The surface that this nanobody covers on its target, a DUF6922 domain-containing protein from Marinilabiliaceae, is a largely helical patch. Aliphatic and aromatic side chains fill its middle, and charged residues lie along its edge. The structures and the effects on binding described here are all computational predictions, not experimental measurements.

Target sequence: MNTEAAKIRPNVSRRAFWDIDYNTIDWENNSQYLIIKVIERGKLQDLFELIKYYGKEKIKKELIGAQKLPQRTFDFARTYFAVNKEDFQCSISRL

Starting nanobody: QVQLQESGGGLVQAGGSLRLSCAASGRAVSDYNVGWFRQAPGKEREFVAAITALLGITKYVDSVKGRFTISRDNSKNTVYLEMNSLKPEDTAVYYCGANDNVGYDPDDPNEYDYWGQGTQVTVSS

This is the structural model for those sequences.
Amino acid sequence: MNTEAAKIRPNVSRRAFWDIDYNTIDWENNSQYLIIKVIERGKLQDLFELIKYYGKEKIKKELIGAQKLPQRTFDFARTYFAVNKEDFQCSISRL
Amino acid sequence: QVQLQESGGGLVQAGGSLRLSCAASGRAVSDYNVGWFRQAPGKEREFVAAITALLGITKYVDSVKGRFTISRDNSKNTVYLEMNSLKPEDTAVYYCGANDNVGYDPDDPNEYDYWGQGTQVTVSS
Repeated sequence: MNTEAAKIRPNVSRRAFWDIDYNTIDWENNSQYLIIKVIERGKLQDLFELIKYYGKEKIKKELIGAQKLPQRTFDFARTYFAVNKEDFQCSISRL
Repeated sequence: QVQLQESGGGLVQAGGSLRLSCAASGRAVSDYNVGWFRQAPGKEREFVAAITALLGITKYVDSVKGRFTISRDNSKNTVYLEMNSLKPEDTAVYYCGANDNVGYDPDDPNEYDYWGQGTQVTVSS
């Protein structure tokens, strides 16, 4: 189990967050958005830090529950979590 | 930083086989997405095959599907390209490239940050 300091904020590089104020990121209330940013533009080490912070199951739920996903993130999530296309809310919302 | 060295190239008759090695040093190869590219004289570097870091998912250019196999051996810190049923049009310098991006386009050489020096494959008719 990580220390209390690990729960304050994840040790994620600024790489994926070039377009926002990194120091003001609210990791607890913007998890879906922040997860997508790391998958789109982050490094593998950043993903491992997100897994330590959120847990793999929360990341999965955030991605399958998203109203919109970039194609690259959708492909990653389907493969990494071994889920079917119909498990995603975004494919349903296009109906 | 990861350093890459290709080996295993050579001259082979059409229909023959070769296995290329992409040996990594400095870092574990399992931490990287790895791709094989090739460049024939007067042509641009083209995608051949890739294997992802996380799950070892593979992708191939259509012209090599069923003939080439990419694999990874973490105990030897090496990615392989097994090439069977070789054709004269497979003649090229083969390069391995690596990146540590989560999302990336495997067939775009600009996605790869680290490159080996290349190994020559020549397939005679």

Residues are numbered sequentially along each chain, not by an antibody scheme. In the starting model, the binder's CDR2 lays Leu54 against the target's Leu44, Phe48, Phe76 and Tyr80, with binder residues Leu55 and Ile57 reaching Tyr80 and Thr79, respectively. In CDR3, Val102 rests on the target's Ile39, Lys43, Leu44, Leu47 and Phe76. The binder's Asp100 and Asp113 form salt bridges with target Lys43, and its Asp105 and Glu111 do so with target Arg72. Each variant is made from the incumbent, the best design up to that point, and is compared with it.

## V102I and G103Q

The variant carrying both V102I and G103Q, in CDR3, ranks better than the starting design. Isoleucine keeps the valine's contacts, including a backbone hydrogen bond to the target's Gly42, and extends the packing to target residues Val38 and Gly42. Gly103 offered only a backbone hydrogen bond to target Ile39. Glutamine also bonds to that backbone, while lying against the target's Arg72 and forming a hydrogen bond with its Thr73.

Elsewhere, the binder's Ile57 leaves target Thr79, and its Glu111 loses the salt bridge to Arg72. Fuller coverage of the surface plausibly outweighs these losses, but the gain cannot be assigned to either mutation alone. Both are carried forward.

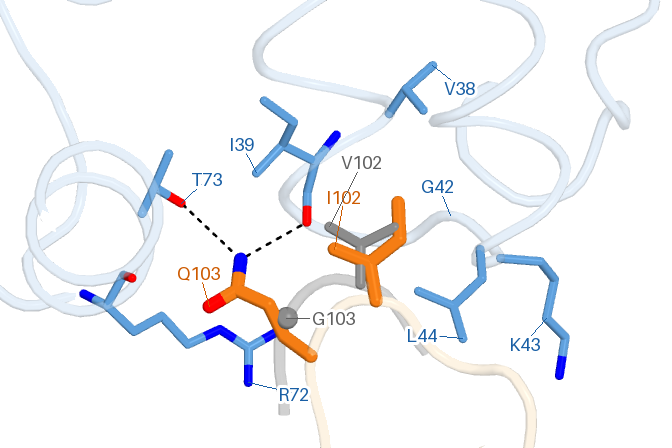
V102I and G103Q, with old side chains in gray, new ones in orange, and target residues, including Val38, Ile39, Arg72 and Thr73, in blue. Here and below, any dashes link polar atoms that lie close in one sampled model; the text counts only contacts that most of the models share.

## D31T

D31T, in CDR1, is predicted to be neutral. Aspartate only grazes the target's Leu44, and threonine does the same. A side chain this peripheral probably stays mostly in water, where trading a carboxylate for a hydroxyl and a methyl group matters little to the interface. The incumbent keeps Asp31.

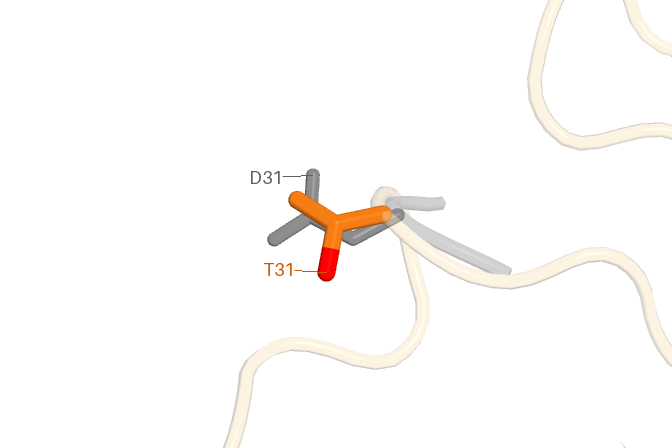
D31T, with no target residue near enough to be drawn.

## L54F

With L54F, in CDR2, the design ranks far worse. Leucine nestles among the target's Leu44, Phe48, Phe76 and Tyr80, whereas the phenylalanine variant yields no reliable model of the complex, so its contacts cannot be described. An aromatic ring might seem a natural partner for such neighbors, but it is larger and more rigid than leucine's branched tip. The likely lesson is that this site selects for shape as well as hydrophobicity. Leu54 stays.

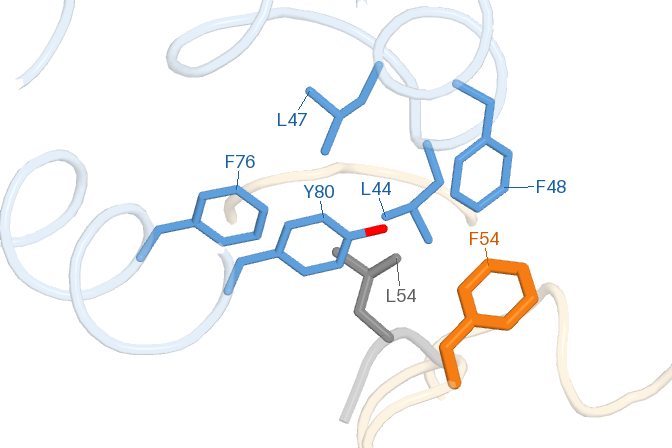
L54F beside target residues Leu44, Leu47, Phe48, Phe76 and Tyr80.

## Q103V

Q103V comes out ahead in the prediction. The binder gives up glutamine's hydrogen bonds to the target's Thr73 and Ile39 backbone. In return, valine packs against target residues Ile39, Glu40 and Phe76 while staying in contact with Arg72. The salt bridge between binder Glu111 and Arg72 also returns.

An interfacial hydrogen bond largely replaces one that the same group could make with water, so its net value can be small. A compact nonpolar side chain that covers Ile39 and Phe76 appears to be worth more here. The new incumbent carries Ile102 and Val103.

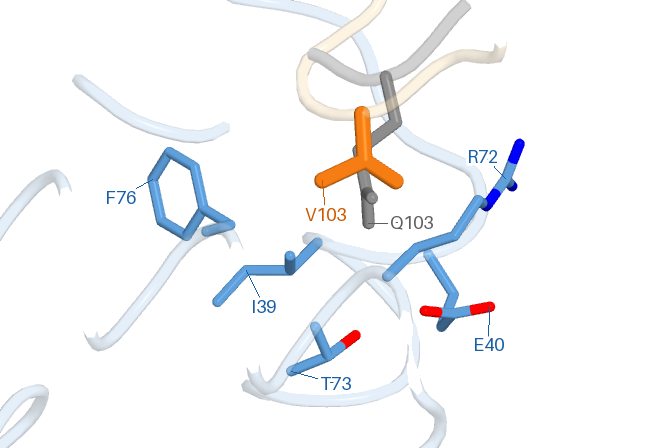
Q103V with the target's Ile39, Glu40, Arg72, Thr73 and Phe76.

## I102L

The mutation I102L is predicted to be harmful. Leucine retains the packing on the target's Ile39, Leu44, Leu47 and Phe76 and the backbone hydrogen bond to Gly42, but no longer packs against Val38, Gly42 or Lys43. A new salt bridge between binder Asp100 and target Arg15 does not rescue the variant.

The two isomers differ in where they branch: isoleucine at the β carbon, next to the backbone, and leucine one carbon farther out. That change of shape, which affects both the fit and the preferred backbone conformation, is a reasonable explanation. Ile102 is retained.

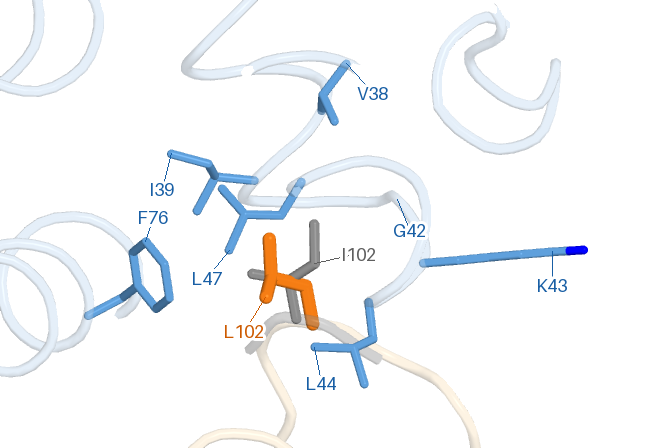
I102L among target residues Val38, Ile39, Gly42, Lys43, Leu44, Leu47 and Phe76.

## D100K

Reversing a CDR3 charge with D100K is predicted to be strongly deleterious. Like aspartate, lysine lies against the target's Lys43 and makes a backbone hydrogen bond to its Leu44, but the salt bridge with Lys43 is gone. The mutation also brings a positive charge to an edge of the target that already carries Lys43 and Arg15. Repulsion, more than the missing bridge itself, may account for the size of the penalty. The incumbent is unchanged.

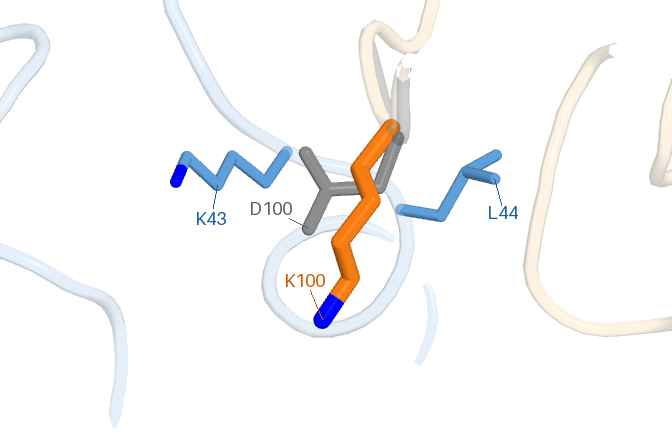
D100K next to the target's Lys43 and Leu44.

## D100N

D100N is predicted to be harmless, though it brings no gain. Asparagine preserves the packing on target Lys43 and the backbone hydrogen bond to target Leu44, and it too lacks the salt bridge. Because asparagine is nearly the same shape as aspartate, this variant tests the charge fairly cleanly, and the negative charge appears dispensable. The trouble with lysine therefore probably lies in its positive charge or its length. Asp100 remains in the incumbent.

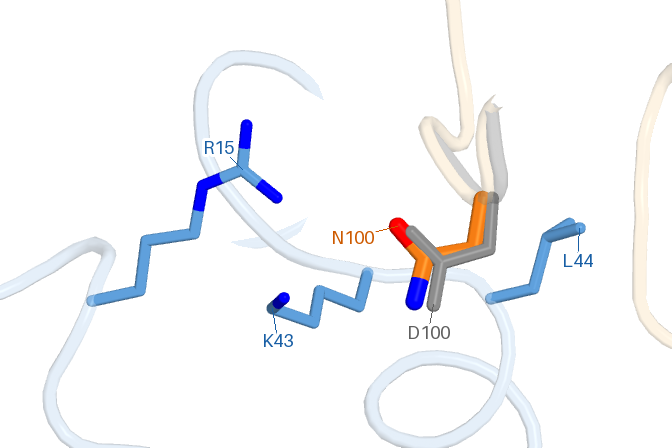
D100N with target residues Arg15, Lys43 and Leu44.

## Y104F

Removing a hydroxyl group from CDR3 through Y104F is predicted to be beneficial. Both tyrosine and phenylalanine make only glancing contact with the target's Arg72, so the direct contacts do not explain the gain. Elsewhere, binder Asp100 acquires a salt bridge with target Arg15, and binder Ile102 loses its backbone hydrogen bond to target Gly42. These shifts suggest that the loop settles a little differently, although the same Arg15 bridge appeared with I102L, which ranks worse. Phe104 joins Ile102 and Val103 in the incumbent.

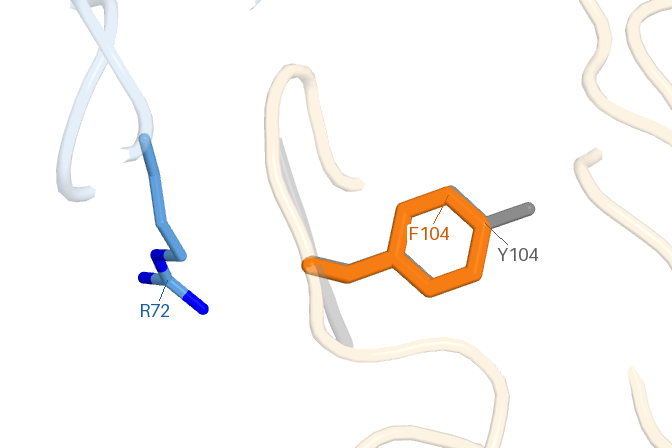
Y104F near the target's Arg72.

## N101Y

N101Y, also in CDR3, ranks about level with the incumbent. Asparagine forms a hydrogen bond with the target's Arg15; tyrosine does so too and adds packing against that side chain. The backbone bond from binder Ile102 to target Gly42 returns, while binder Asp100 loses its bridge to Arg15. The changes may offset one another, or contacts with a flexible arginine at the rim may simply be worth little. Asn101 is kept.

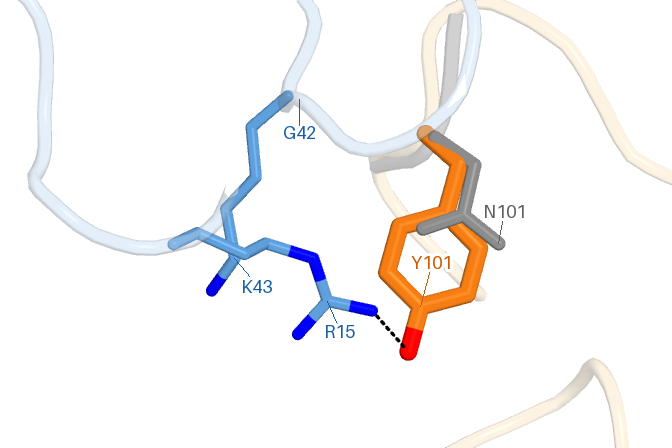
N101Y alongside target residues Arg15, Gly42 and Lys43.

## V103R

The V103R variant falls far behind in the prediction. Valine's packing on the target's Ile39, Glu40 and Phe76 disappears. Arginine instead donates a hydrogen bond to the Glu40 backbone and lies against target Arg72, putting like charges close together.

The disturbance spreads along the loop: binder Ile102 loses contact with Ile39, and binder Asp100 and Asn101 switch from target Arg15 to Lys43. Lost nonpolar packing and charge repulsion probably both contribute. Val103 stays in place.

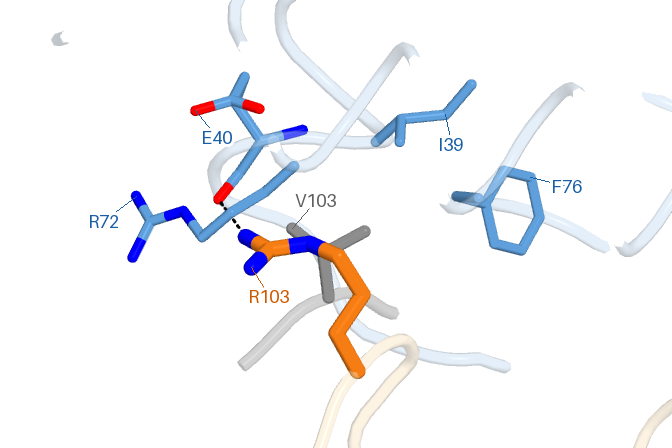
V103R with the target's Ile39, Glu40, Arg72 and Phe76.

## F104L and D105E

Together, F104L and D105E rank worse than the incumbent. Leucine at 104 merely brushes the target's Arg72, as phenylalanine did. At 105, aspartate's salt bridge with Arg72 gives way to simple packing by glutamate, which illustrates that keeping a charge does not guarantee keeping an ion pair when the side chain grows longer. The lost bridge is the visible change, but removing the ring at 104 could also unsettle the loop, and the two effects cannot be separated. Neither mutation is adopted.

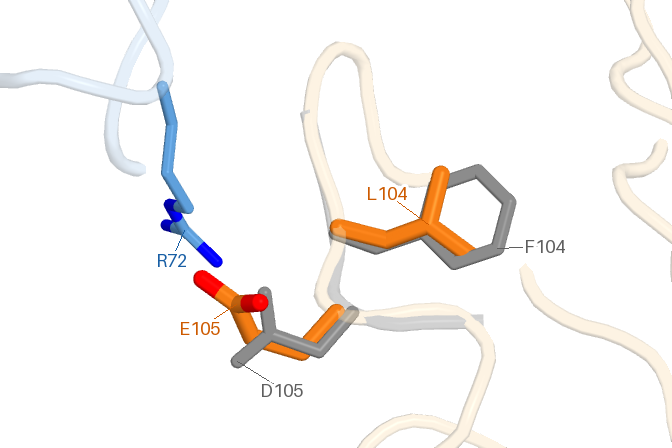
F104L and D105E beside target residue Arg72.

## N33L

In CDR1, N33L is predicted to be very harmful. Asparagine has only a marginal contact with the target's Leu44, and leucine makes no consistent contact with the target at all. CDR3 rearranges its polar interactions: binder Asp100 and Asn101 release target Arg15, Asp100 and Asp113 pair with target Lys43, and Ile102 regains its backbone bond to target Gly42.

These contacts do not account for so large a loss. One possibility is that Asn33 supports the binder's own loop structure in a way that leucine cannot. The incumbent keeps the asparagine.

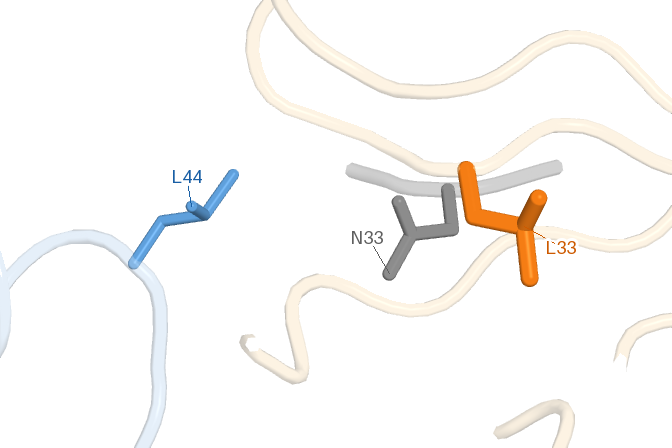
N33L and the target's Leu44.

## I102V

Restoring the original residue with I102V is predicted to be neutral. Valine still packs against the target's Ile39, Leu47 and Phe76, but lacks isoleucine's contacts with Val38, Gly42, Lys43 and Leu44. Those additional contacts evidently matter little in this background.

The comparison with leucine is instructive: it touches more of the target than valine does, yet it is the one that ranks worse. The β-branch shared by valine and isoleucine thus seems more important than the extent of contact. With no gain from the change, Ile102 stays.

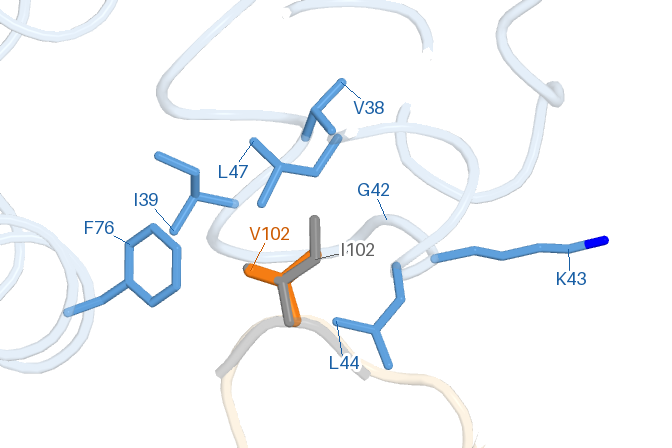
I102V among the target's Val38, Ile39, Gly42, Lys43, Leu44, Leu47 and Phe76.

## V103D

V103D ranks far worse than the incumbent. Valine's seat on target residues Ile39, Glu40, Arg72 and Phe76 has no counterpart to inspect, because the variant cannot be placed on the target with confidence. Although aspartate could in principle pair with Arg72, in valine's position it would have to shed water against Ile39 and Phe76 and sit near the negative Glu40. That cost may be why it is so poorly tolerated. The mutation is discarded.

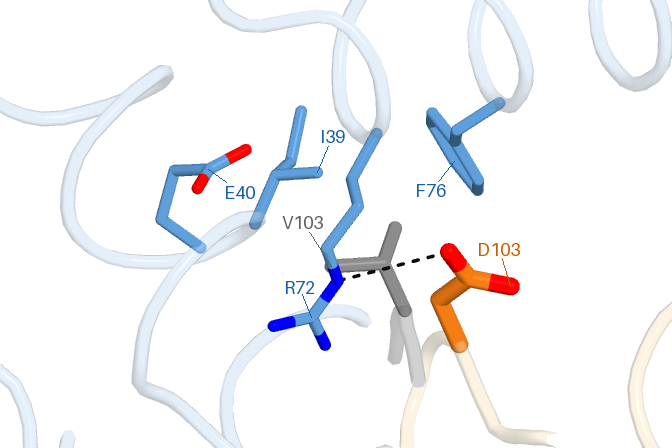
V103D with target residues Ile39, Glu40, Arg72 and Phe76.

## N101H

The prediction puts N101H neither ahead nor behind. Asparagine's hydrogen bond to the target's Arg15 is lost, and histidine only skims target residues Arg15, Gly42 and Leu44. Since asparagine, tyrosine and histidine all fare alike, neither that bond nor the size of this side chain seems decisive. The incumbent retains Asn101.

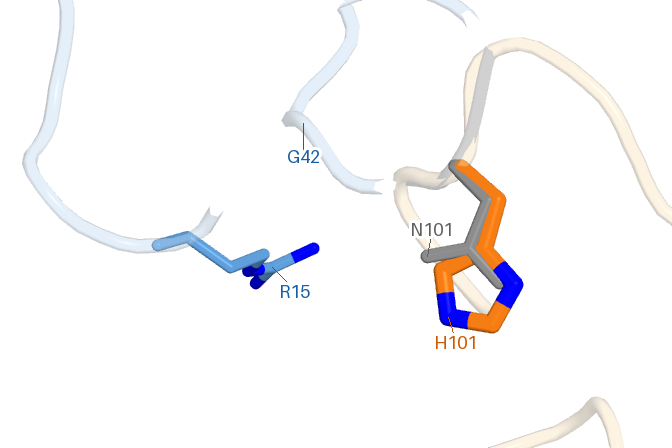
N101H near the target's Arg15 and Gly42.

## V103G

Returning to glycine with V103G is predicted to be highly deleterious. Where valine packs against the target's Ile39, Glu40, Arg72 and Phe76, glycine keeps only faint contact with Ile39 and Arg72. Binder Ile57 regains target Thr79, and binder Asp100 and Asn101 move from target Arg15 to Lys43, without making up the loss.

Glycine adds neither bulk nor charge, so this variant is good evidence that the valine side chain contributes in its own right, presumably by covering nonpolar surface and perhaps by stiffening the loop. Valine is kept.

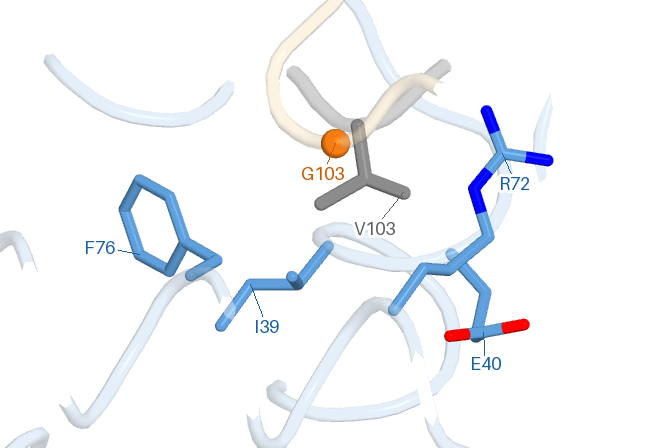
V103G facing target residues Ile39, Glu40, Arg72 and Phe76.

## V103Y

With V103Y, the design comes out far behind in the prediction. Tyrosine keeps valine's packing on the target's Ile39, Arg72 and Phe76, loses Glu40, and adds hydrogen bonds to the backbone of Ile39 and Arg72. Its neighbors shift, however: binder Ile102 loses target Val38, binder Asp100 and Asn101 lose target Arg15, and Asn101 turns to target Lys43. The ring is probably too large to fit without displacing the loop, a cost that its hydrogen bonds do not repay. The incumbent stands.

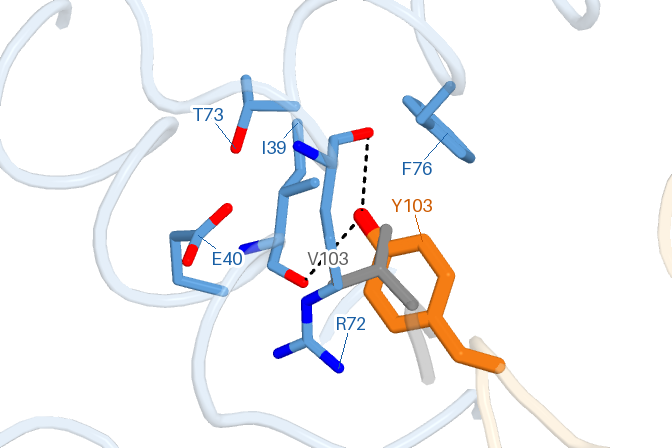
V103Y with the target's Ile39, Glu40, Arg72, Thr73 and Phe76.

## The resulting design and its target

The best design overall carries V102I, G103V and Y104F, all in CDR3. It ranks far better than the starting nanobody, and its modelled interface is of moderate confidence.

Final nanobody: QVQLQESGGGLVQAGGSLRLSCAASGRAVSDYNVGWFRQAPGKEREFVAAITALLGITKYVDSVKGRFTISRDNSKNTVYLEMNSLKPEDTAVYYCGANDNIVFDPDDPNEYDYWGQGTQVTVSS

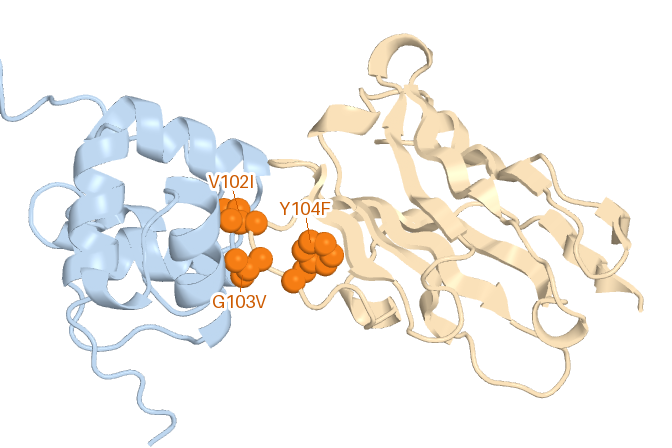
The whole final complex, with the target in pale blue, the binder in pale orange, and the side chains that differ from the start as orange spheres.

The predictions favor aliphatic side chains of closely matched size over the target's nonpolar center. Binder position 103 suits valine, set against target Ile39, Glu40, Arg72 and Phe76; glutamine does less well, and glycine, tyrosine, arginine and aspartate do much worse. Position 102 favors a β-branched residue, isoleucine or valine, over leucine for the target's Ile39, Leu47 and Phe76. In CDR2, Leu54 covers target Leu44, Leu47, Phe48, Phe76 and Tyr80 and is strongly preferred to phenylalanine, while the untested Leu55 extends the patch to target Thr79 and Tyr80.

At the positively charged rim, the predictions favor aspartate or asparagine at binder position 100, near the target's Arg15 and Lys43. They also favor keeping Phe104 together with Asp105, which joins binder Glu111 in pairing with target Arg72. Binder positions 31 and 101 tolerate the substitutions tried, whereas Asn33 is best left alone despite its slight contact. The main things to avoid are positive charge at 100, any charge at 103, aromatic bulk at 54 or 103, and the loss of the side chain at 103.